# Reading the interface of a minibinder against an archaeal cofactor biosynthesis protein

The target was a dinitrogenase iron-molybdenum cofactor biosynthesis protein from Euryarchaeota, or possibly one domain of it. Its site combined glycine-rich loops with a helical surface bearing many small side chains.

Target sequence: MIVCIPSRGSTADSQMDDRFGRAPYFAFFDTDTNSVRVEQNPHAGGSGGVGPMAAQFLVKNNVQILIAPRLGGNADEALKASGITVIMQNPDVTVQAAYNAWKANPENNS

Starting binder, 78 residues: NNPEAGDDGDGGPESPETHQIIIDLIVANVRKLAAEHRLSKRTRDFAERFFAAAPRFRTASEALRRQAEFLRLLKADQ

Computed backbone of the complex, before any changes:
């Protein structure tokens, strides 16, 4: 499955971004291979609807889980509407560290 | 006015395009859940009416209300 984490930069060593819809990048981890790709967020500069547009982008990328900090109401509504599970995490970690912590939790592994 | 009141920066879906994005997400999720779960006849009939009505949804609020009803029926089936 695909786990998504907002990122300040173009690598998994980047700090996790404290935004969702306006994060400059999204990291996508494949939990089957533990591989990662980092994509620019095409909606970061939008004038409105950026949370729902980002949620649509995540659905297009087959995301099941978002690890993110606090969400606004429109982003939260769109993510719930799309069936993406949101796991809240403080953003004072790297993207790789956030994924590793999630992966290490026995409740998240099947 | 909270500047962090949403990652979308507008505090609510105001444009028809924003409403349509959320509606499309809702419909896709209901379709996924209907395919993944055993449904009672009542819940299956609701889902069919939901899909038939979905092209006429004008607001995200309308679609969310109908999704919430589907989820309640689905929970009762389990």
């Amino acid at each position: 499955m695909i786990v998504c984490i907002p990122s300040r930069g173009s690598t998994a060593d980047s700090q996790m971004d404290d935004r969702f819809g306006r994060a400059p990048y999204f990291a996508f981890f494949d939990t089957d291979t533990n591989s990662v790709r980092v994509e620019q967020n095409p909606h970061a500069g939008g004038s409105g609807g950026v949370g729902p547009m980002a949620a649509q982008f995540l659905v297009k990328n087959n995301v099941q889980i978002l690890i993110a900090p606090r969400l606004g109401g429109n982003a939260d509504e769109a993510l719930k509407a799309s069936g993406i599970t949101v796991i809240m995490q403080n953003p004072d970690v790297t993207v790789q560290a956030a994924y590793n912590a999630w992966k290490a939790n026995p409740e998240n592994n099947s | 006015n909270n500047p962090e009141a949403g990652d979308d920066g507008d505090g609510g879906p105001e444009s028809p395009e924003t409403h349509q994005i959320i509606i499309d997400l809702i419909v896709a999720n209901v379709r996924k859940l209907a395919a993944e779960h055993r449904l009672s006849k009542r819940t299956r009939d609701f889902a069919e009416r939901f899909f038939a009505a979905a092209p006429r949804f004008r607001t995200a609020s309308e679609a969310l209300r109908r999704q919430a009803e589907f989820l309640r029926l689905l929970k009762a089936d389990q």

In the starting model, binder helix 1 laid I21, I22, L25, I26 and N29 across target P52, Q56, V59, A78, A81 and S82. Helix 3 contributed L64 and Q67, and the binder's N-terminal loop contributed D10. All structures and binding effects here were computed, and none is an experimental finding.

Each candidate was compared with the parent sequence, meaning the best binder up to that point, and only improvements were carried forward.

## D8L+D10S

In the binder's loop, D8 grazed target V50, G51, P52 and N74, while D10 hydrogen-bonded to the backbone of target G49. With D8L+D10S, the complex was predicted to hold much as before. L8 made no lasting contact and S10 only brushed target N74, suggesting that neither aspartate was essential.

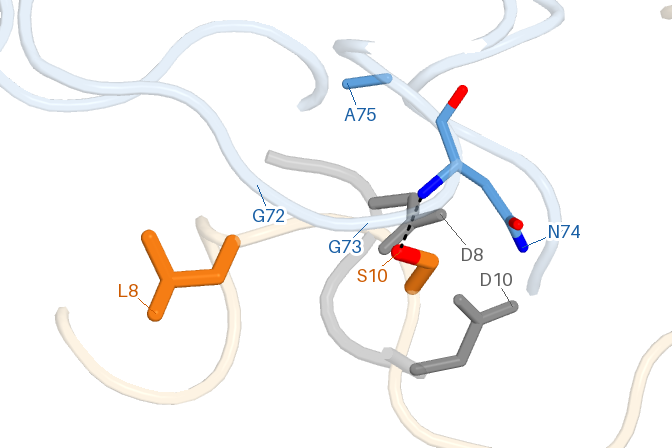
D8L+D10S near target G72, G73, N74 and A75, with the old binder laid onto the new pose, old side chains gray, new ones orange and target residues blue. These views use one predicted model apiece and draw its polar contacts as dashes; the discussion ignores those that don't recur across predictions.

## G12T

Binder G12, in the same loop, lightly touched target N74. As a result of G12T, predicted affinity was neither gained nor lost. Threonine made the same glancing contact, so its extra atoms apparently found little to do.

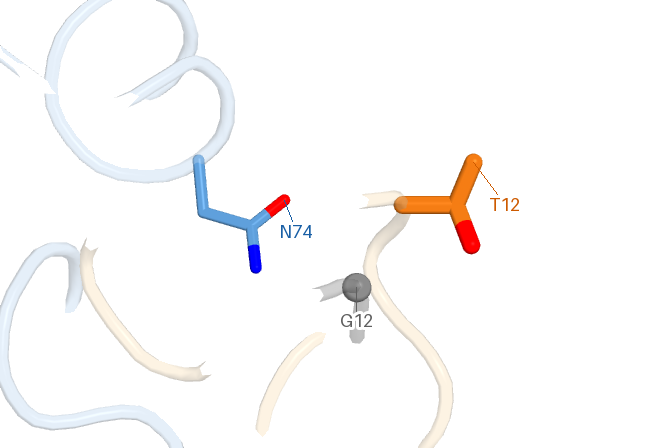
G12T beside target N74.

## D8H

This edit replaced only binder D8, which skimmed target V50 to P52 and N74. When D8H was applied, binding was expected to persist about unchanged. The pose shifted, and the histidine found no steady partner.

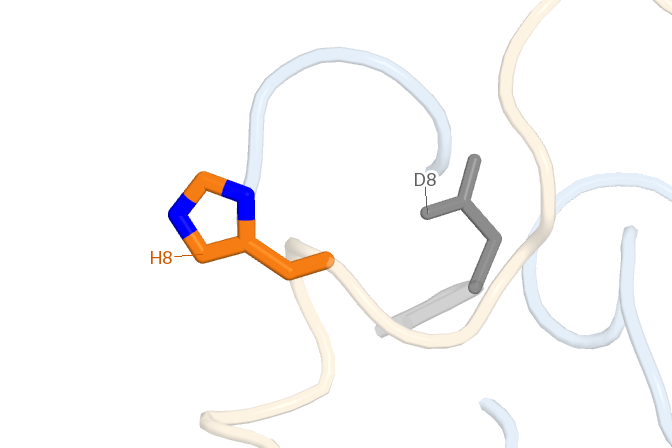
D8H, with the old binder laid onto the new pose.

## I22F+L25R

On binder helix 1, I22 rested on target P52, and L25 on target Q56, V59 and A78. When I22F+L25R was modeled, the complex was destabilized. No reliable pose emerged. A bulky ring or a charge may have suited this largely nonpolar patch poorly, but the two effects could not be separated.

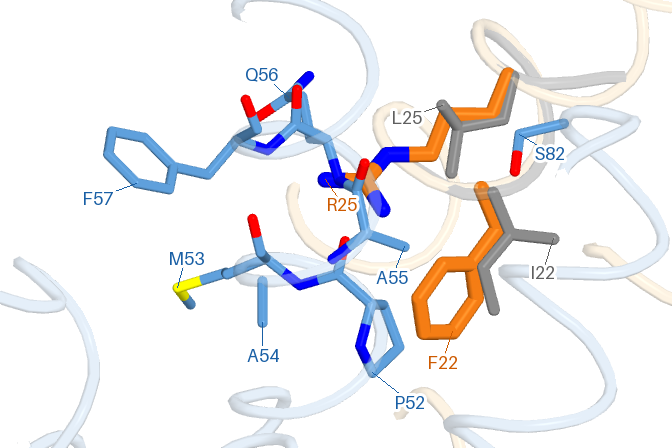
I22F+L25R laid onto the earlier pose, near target P52, A55, Q56 and S82.

## L64R

L64, on binder helix 3, lay against target E77. Owing to L64R, the predicted complex strengthened, and this candidate became the parent sequence. R64 leaned on target K80, and binder N29 gained a hydrogen bond to the backbone of target S82. Arginine plausibly suited the neighborhood of an acidic side chain better than leucine did, although this model showed no salt bridge.

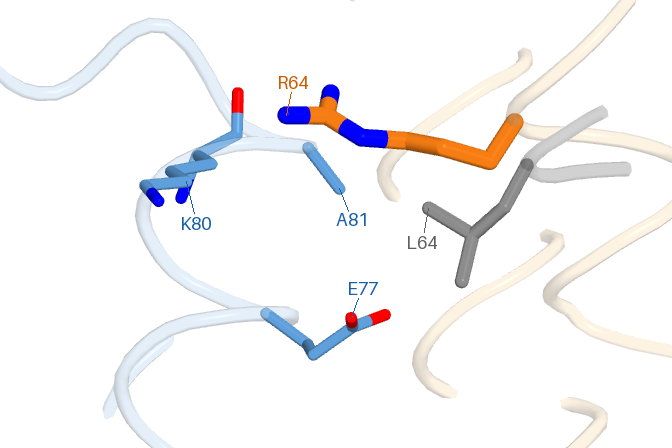
L64R with target E77, K80 and A81.

## D8A

In the new parent sequence, binder D8 just reached target R70 and G72. D8A left computed affinity about where it was. Alanine brushed target G72, G73 and N74, apparently trading one marginal contact for another.

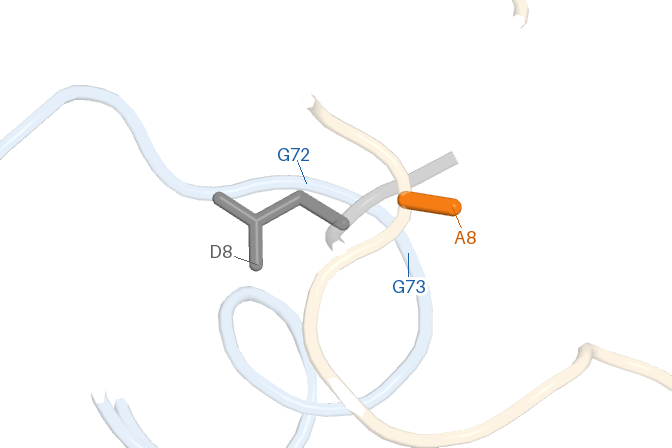
D8A near target G72 and G73, with the old binder laid onto the new pose.

## L25M

Binder L25 now sat against target Q56 and A78. When L25M was applied, binding was predicted to weaken greatly. Yet methionine kept both neighbors and added target A55, while the binder's G9 backbone hydrogen-bonded to target R22 and its T18 met target N74. These contacts did not explain the loss. Perhaps a flexible, unbranched chain fitted less snugly than leucine.

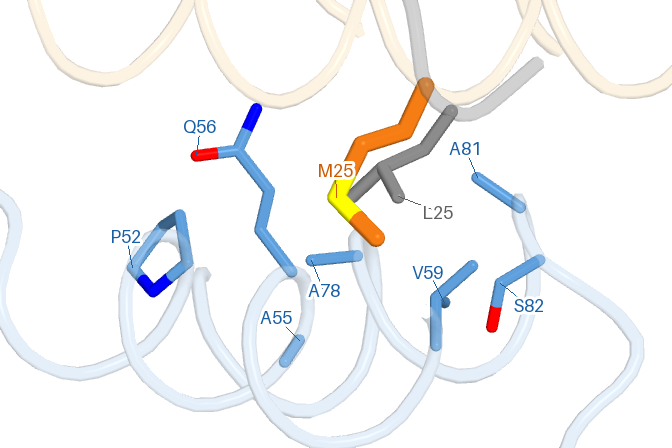
L25M among target A55, Q56, V59 and A78.

## I22V+L25M

Binder I22 contacted target P52 and A78, sharing the latter with L25, which also met target Q56. When I22V+L25M was modeled, the complex was severely destabilized. The binder could not be placed with confidence. L25M had been very costly alone, so valine's own effect remained unclear, beyond its failure to rescue the design.

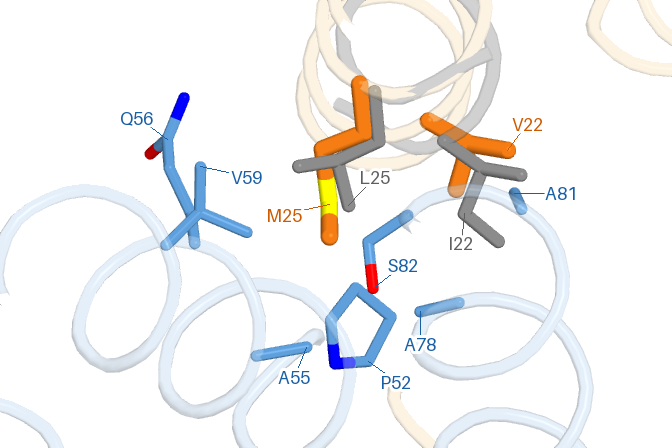
I22V+L25M facing target P52, Q56 and A78.

## L25Y

Tyrosine next replaced the binder leucine lying on target Q56 and A78. Owing to L25Y, the modeled complex weakened sharply. There was no dependable pose to inspect, but a large, rigid ring may have been too much for the space between the helices.

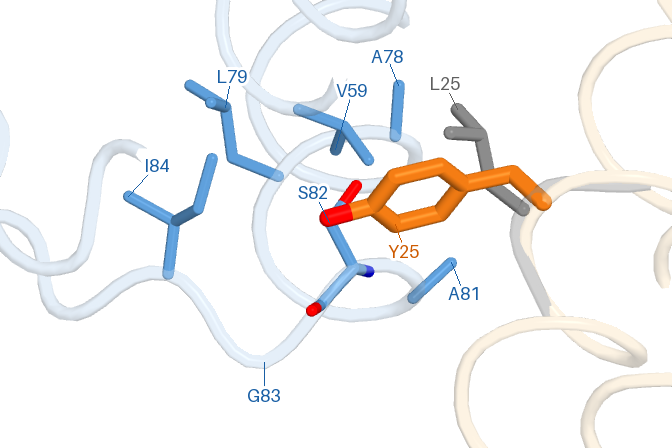
L25Y laid onto the earlier pose, near target V59, A78, A81 and S82.

## E4A+I26A

Binder E4, in the loop, had no stable partner, while I26 on helix 1 pressed against target A81. As a result of E4A+I26A, predicted affinity rose greatly, and both edits joined L64R in the parent sequence.

A4 remained free and A26 scarcely reached target A81, but binder L25, R64 and Q67 all gained packing against that alanine. Trimming position 26 may have let its neighbors settle closer. Removing a negative charge at position 4 could also have helped, and neither edit was tested alone.

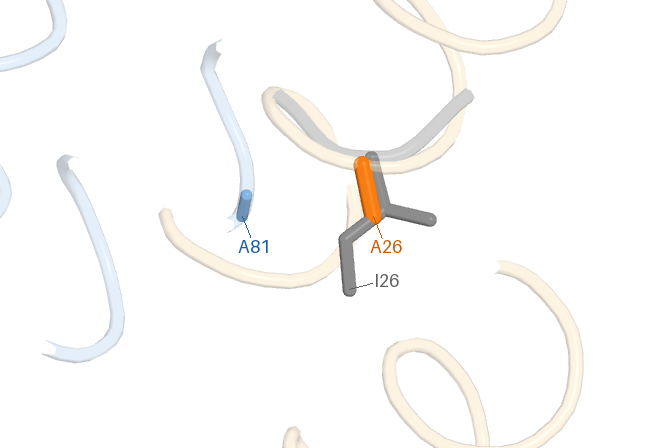
I26A opposite target A81.

## N29S

N29, on binder helix 1, lay against target S82 and hydrogen-bonded to its backbone. When N29S was applied, predicted binding held steady. The shorter serine only skimmed target A81 and S82, while binder D10 gained a hydrogen bond to the backbone of target G51. Either the asparagine's bond was worth little, or the new one offset its loss.

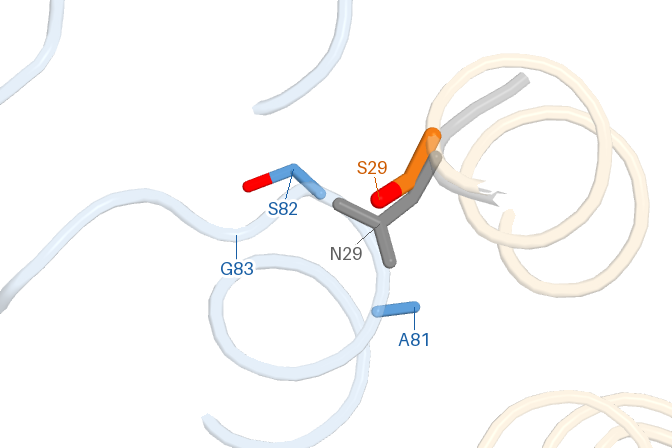
N29S near target A81, S82 and G83.

## L25T

By now binder L25 was nestled among target A55, Q56, A78, A81 and S82. When L25T was modeled, the complex lost stability. Threonine hydrogen-bonded to target Q56 and kept A81 and S82, but gave up A55 and A78. Binder D10 also gained a hydrogen bond to target N74. The polar gains apparently could not replace leucine's nonpolar fit.

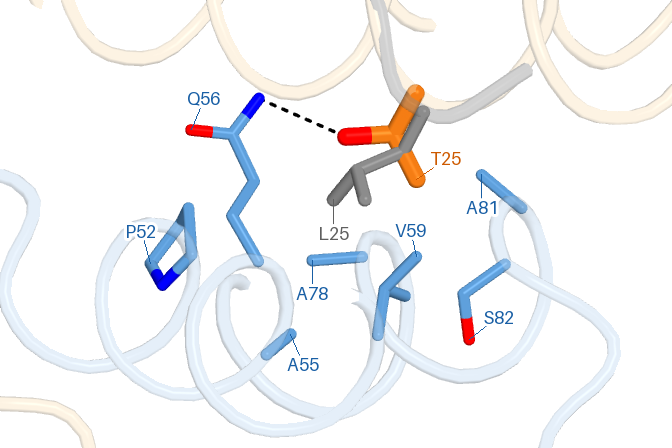
L25T among target A55, Q56, A78, A81 and S82.

## A4I+Q67M

Binder A4 had no regular contact, whereas Q67 on helix 3 rested on target A81 and hydrogen-bonded to its backbone. With A4I+Q67M, the predicted complex stayed about as strong as before. I4 grazed target R70, and M67 kept the packing without the bond. Binder N29 moved its hydrogen bond from the backbone of target S82 to that of A81, and binder R64 approached the like-charged target K80. The rearrangements seemed to have little net effect.

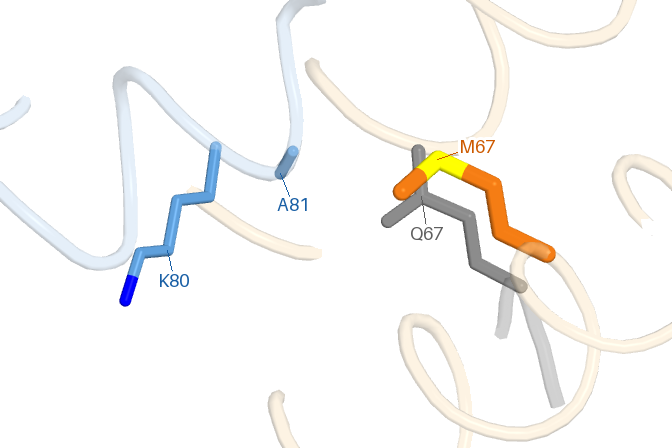
Q67M beside target K80 and A81.

## N1D

The binder's first residue, N1, made no sustained contact with the target. As a result of N1D, computed affinity barely moved. D1 was equally unattached, as one might expect of a loose terminus. Elsewhere, binder D10 gained packing against target G49, and binder I22 lost it against target E77.

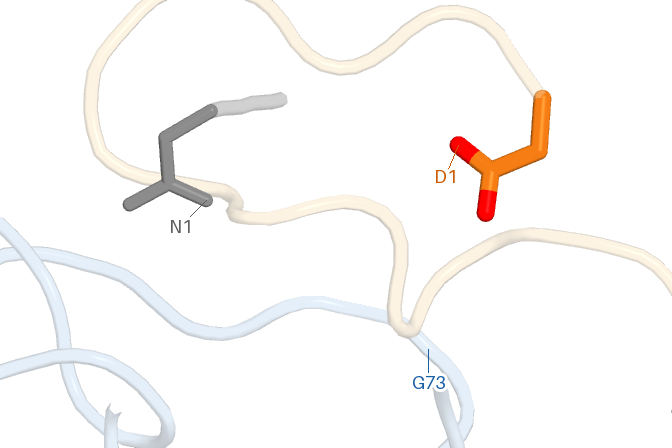
N1D and target G73, with the old binder laid onto the new pose.

## E14M

Binder E14, in the loop before helix 1, touched target N74 only lightly. When E14M was applied, binding was predicted to strengthen, and the edit entered the parent sequence. Methionine touched N74 just as lightly, so the contacts offered no explanation. Shedding a charge from a very acidic loop was one possible reason.

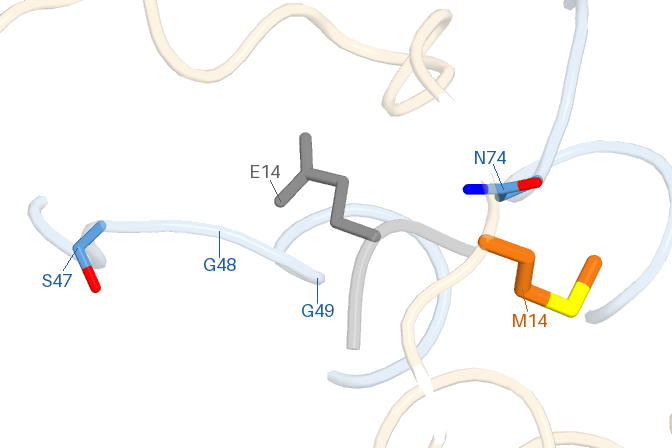
E14M near target S47, G48, G49 and N74.

## Q67I

Binder Q67 still hydrogen-bonded to the backbone of target A81. When Q67I was modeled, the complex was destabilized, and the edit was dropped. Isoleucine lay against A81 without that bond, and binder N29 again switched from target S82 to A81. Both changes had been tolerated with A4I+Q67M. Here, however, binder L25 also lost target A81 and binder R64 lost target K80, suggesting that the stiff, beta-branched side chain disturbed its neighbors.

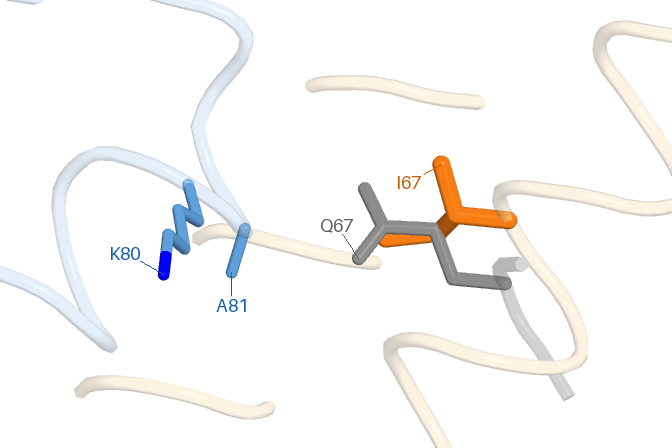
Q67I beside target K80 and A81.

## L64R+E4A+I26A+E14M

The best design carried these four edits and was predicted to bind far better than the start.

Final sequence: NNPAAGDDGDGGPMSPETHQIIIDLAVANVRKLAAEHRLSKRTRDFAERFFAAAPRFRTASEARRRQAEFLRLLKADQ

Its interface was modeled with confidence. Binder R64 formed a salt bridge with target E77, while binder D8 hydrogen-bonded to the target backbone at F20 and G21, and binder D10 did so at G49.

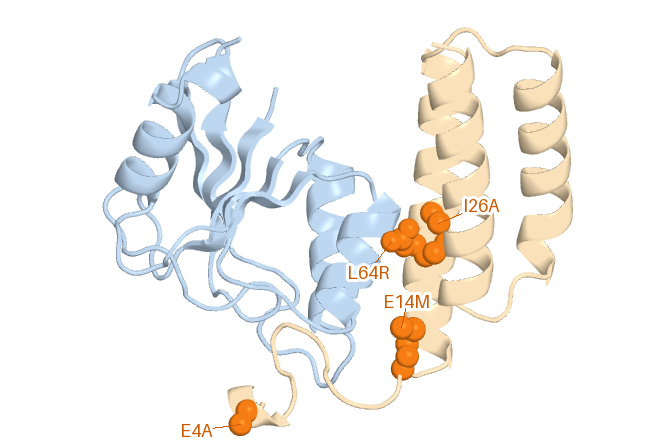
The whole final complex, with the target pale blue, the binder pale orange and side chains that differ from the start as orange spheres.

## What the predictions favored

The predictions favored a binder helix presenting T18, I21, I22 and L25 to the surface around target P52, Q56 and A78. Position 25 was the most demanding of those tested: leucine outperformed methionine, tyrosine and threonine, and arginine fared poorly alongside I22F.

Around target E77 to S82, the preferred binder had arginine at 64, a small alanine at 26 (tested only with E4A) and glutamine at 67, where methionine appeared tolerable and isoleucine was best avoided. Position 29 accepted asparagine or serine. The binder's loop was largely forgiving, although methionine was favored over glutamate at 14. Above all, the models discouraged trading leucine's fit at 25 for more bulk or an added hydrogen bond.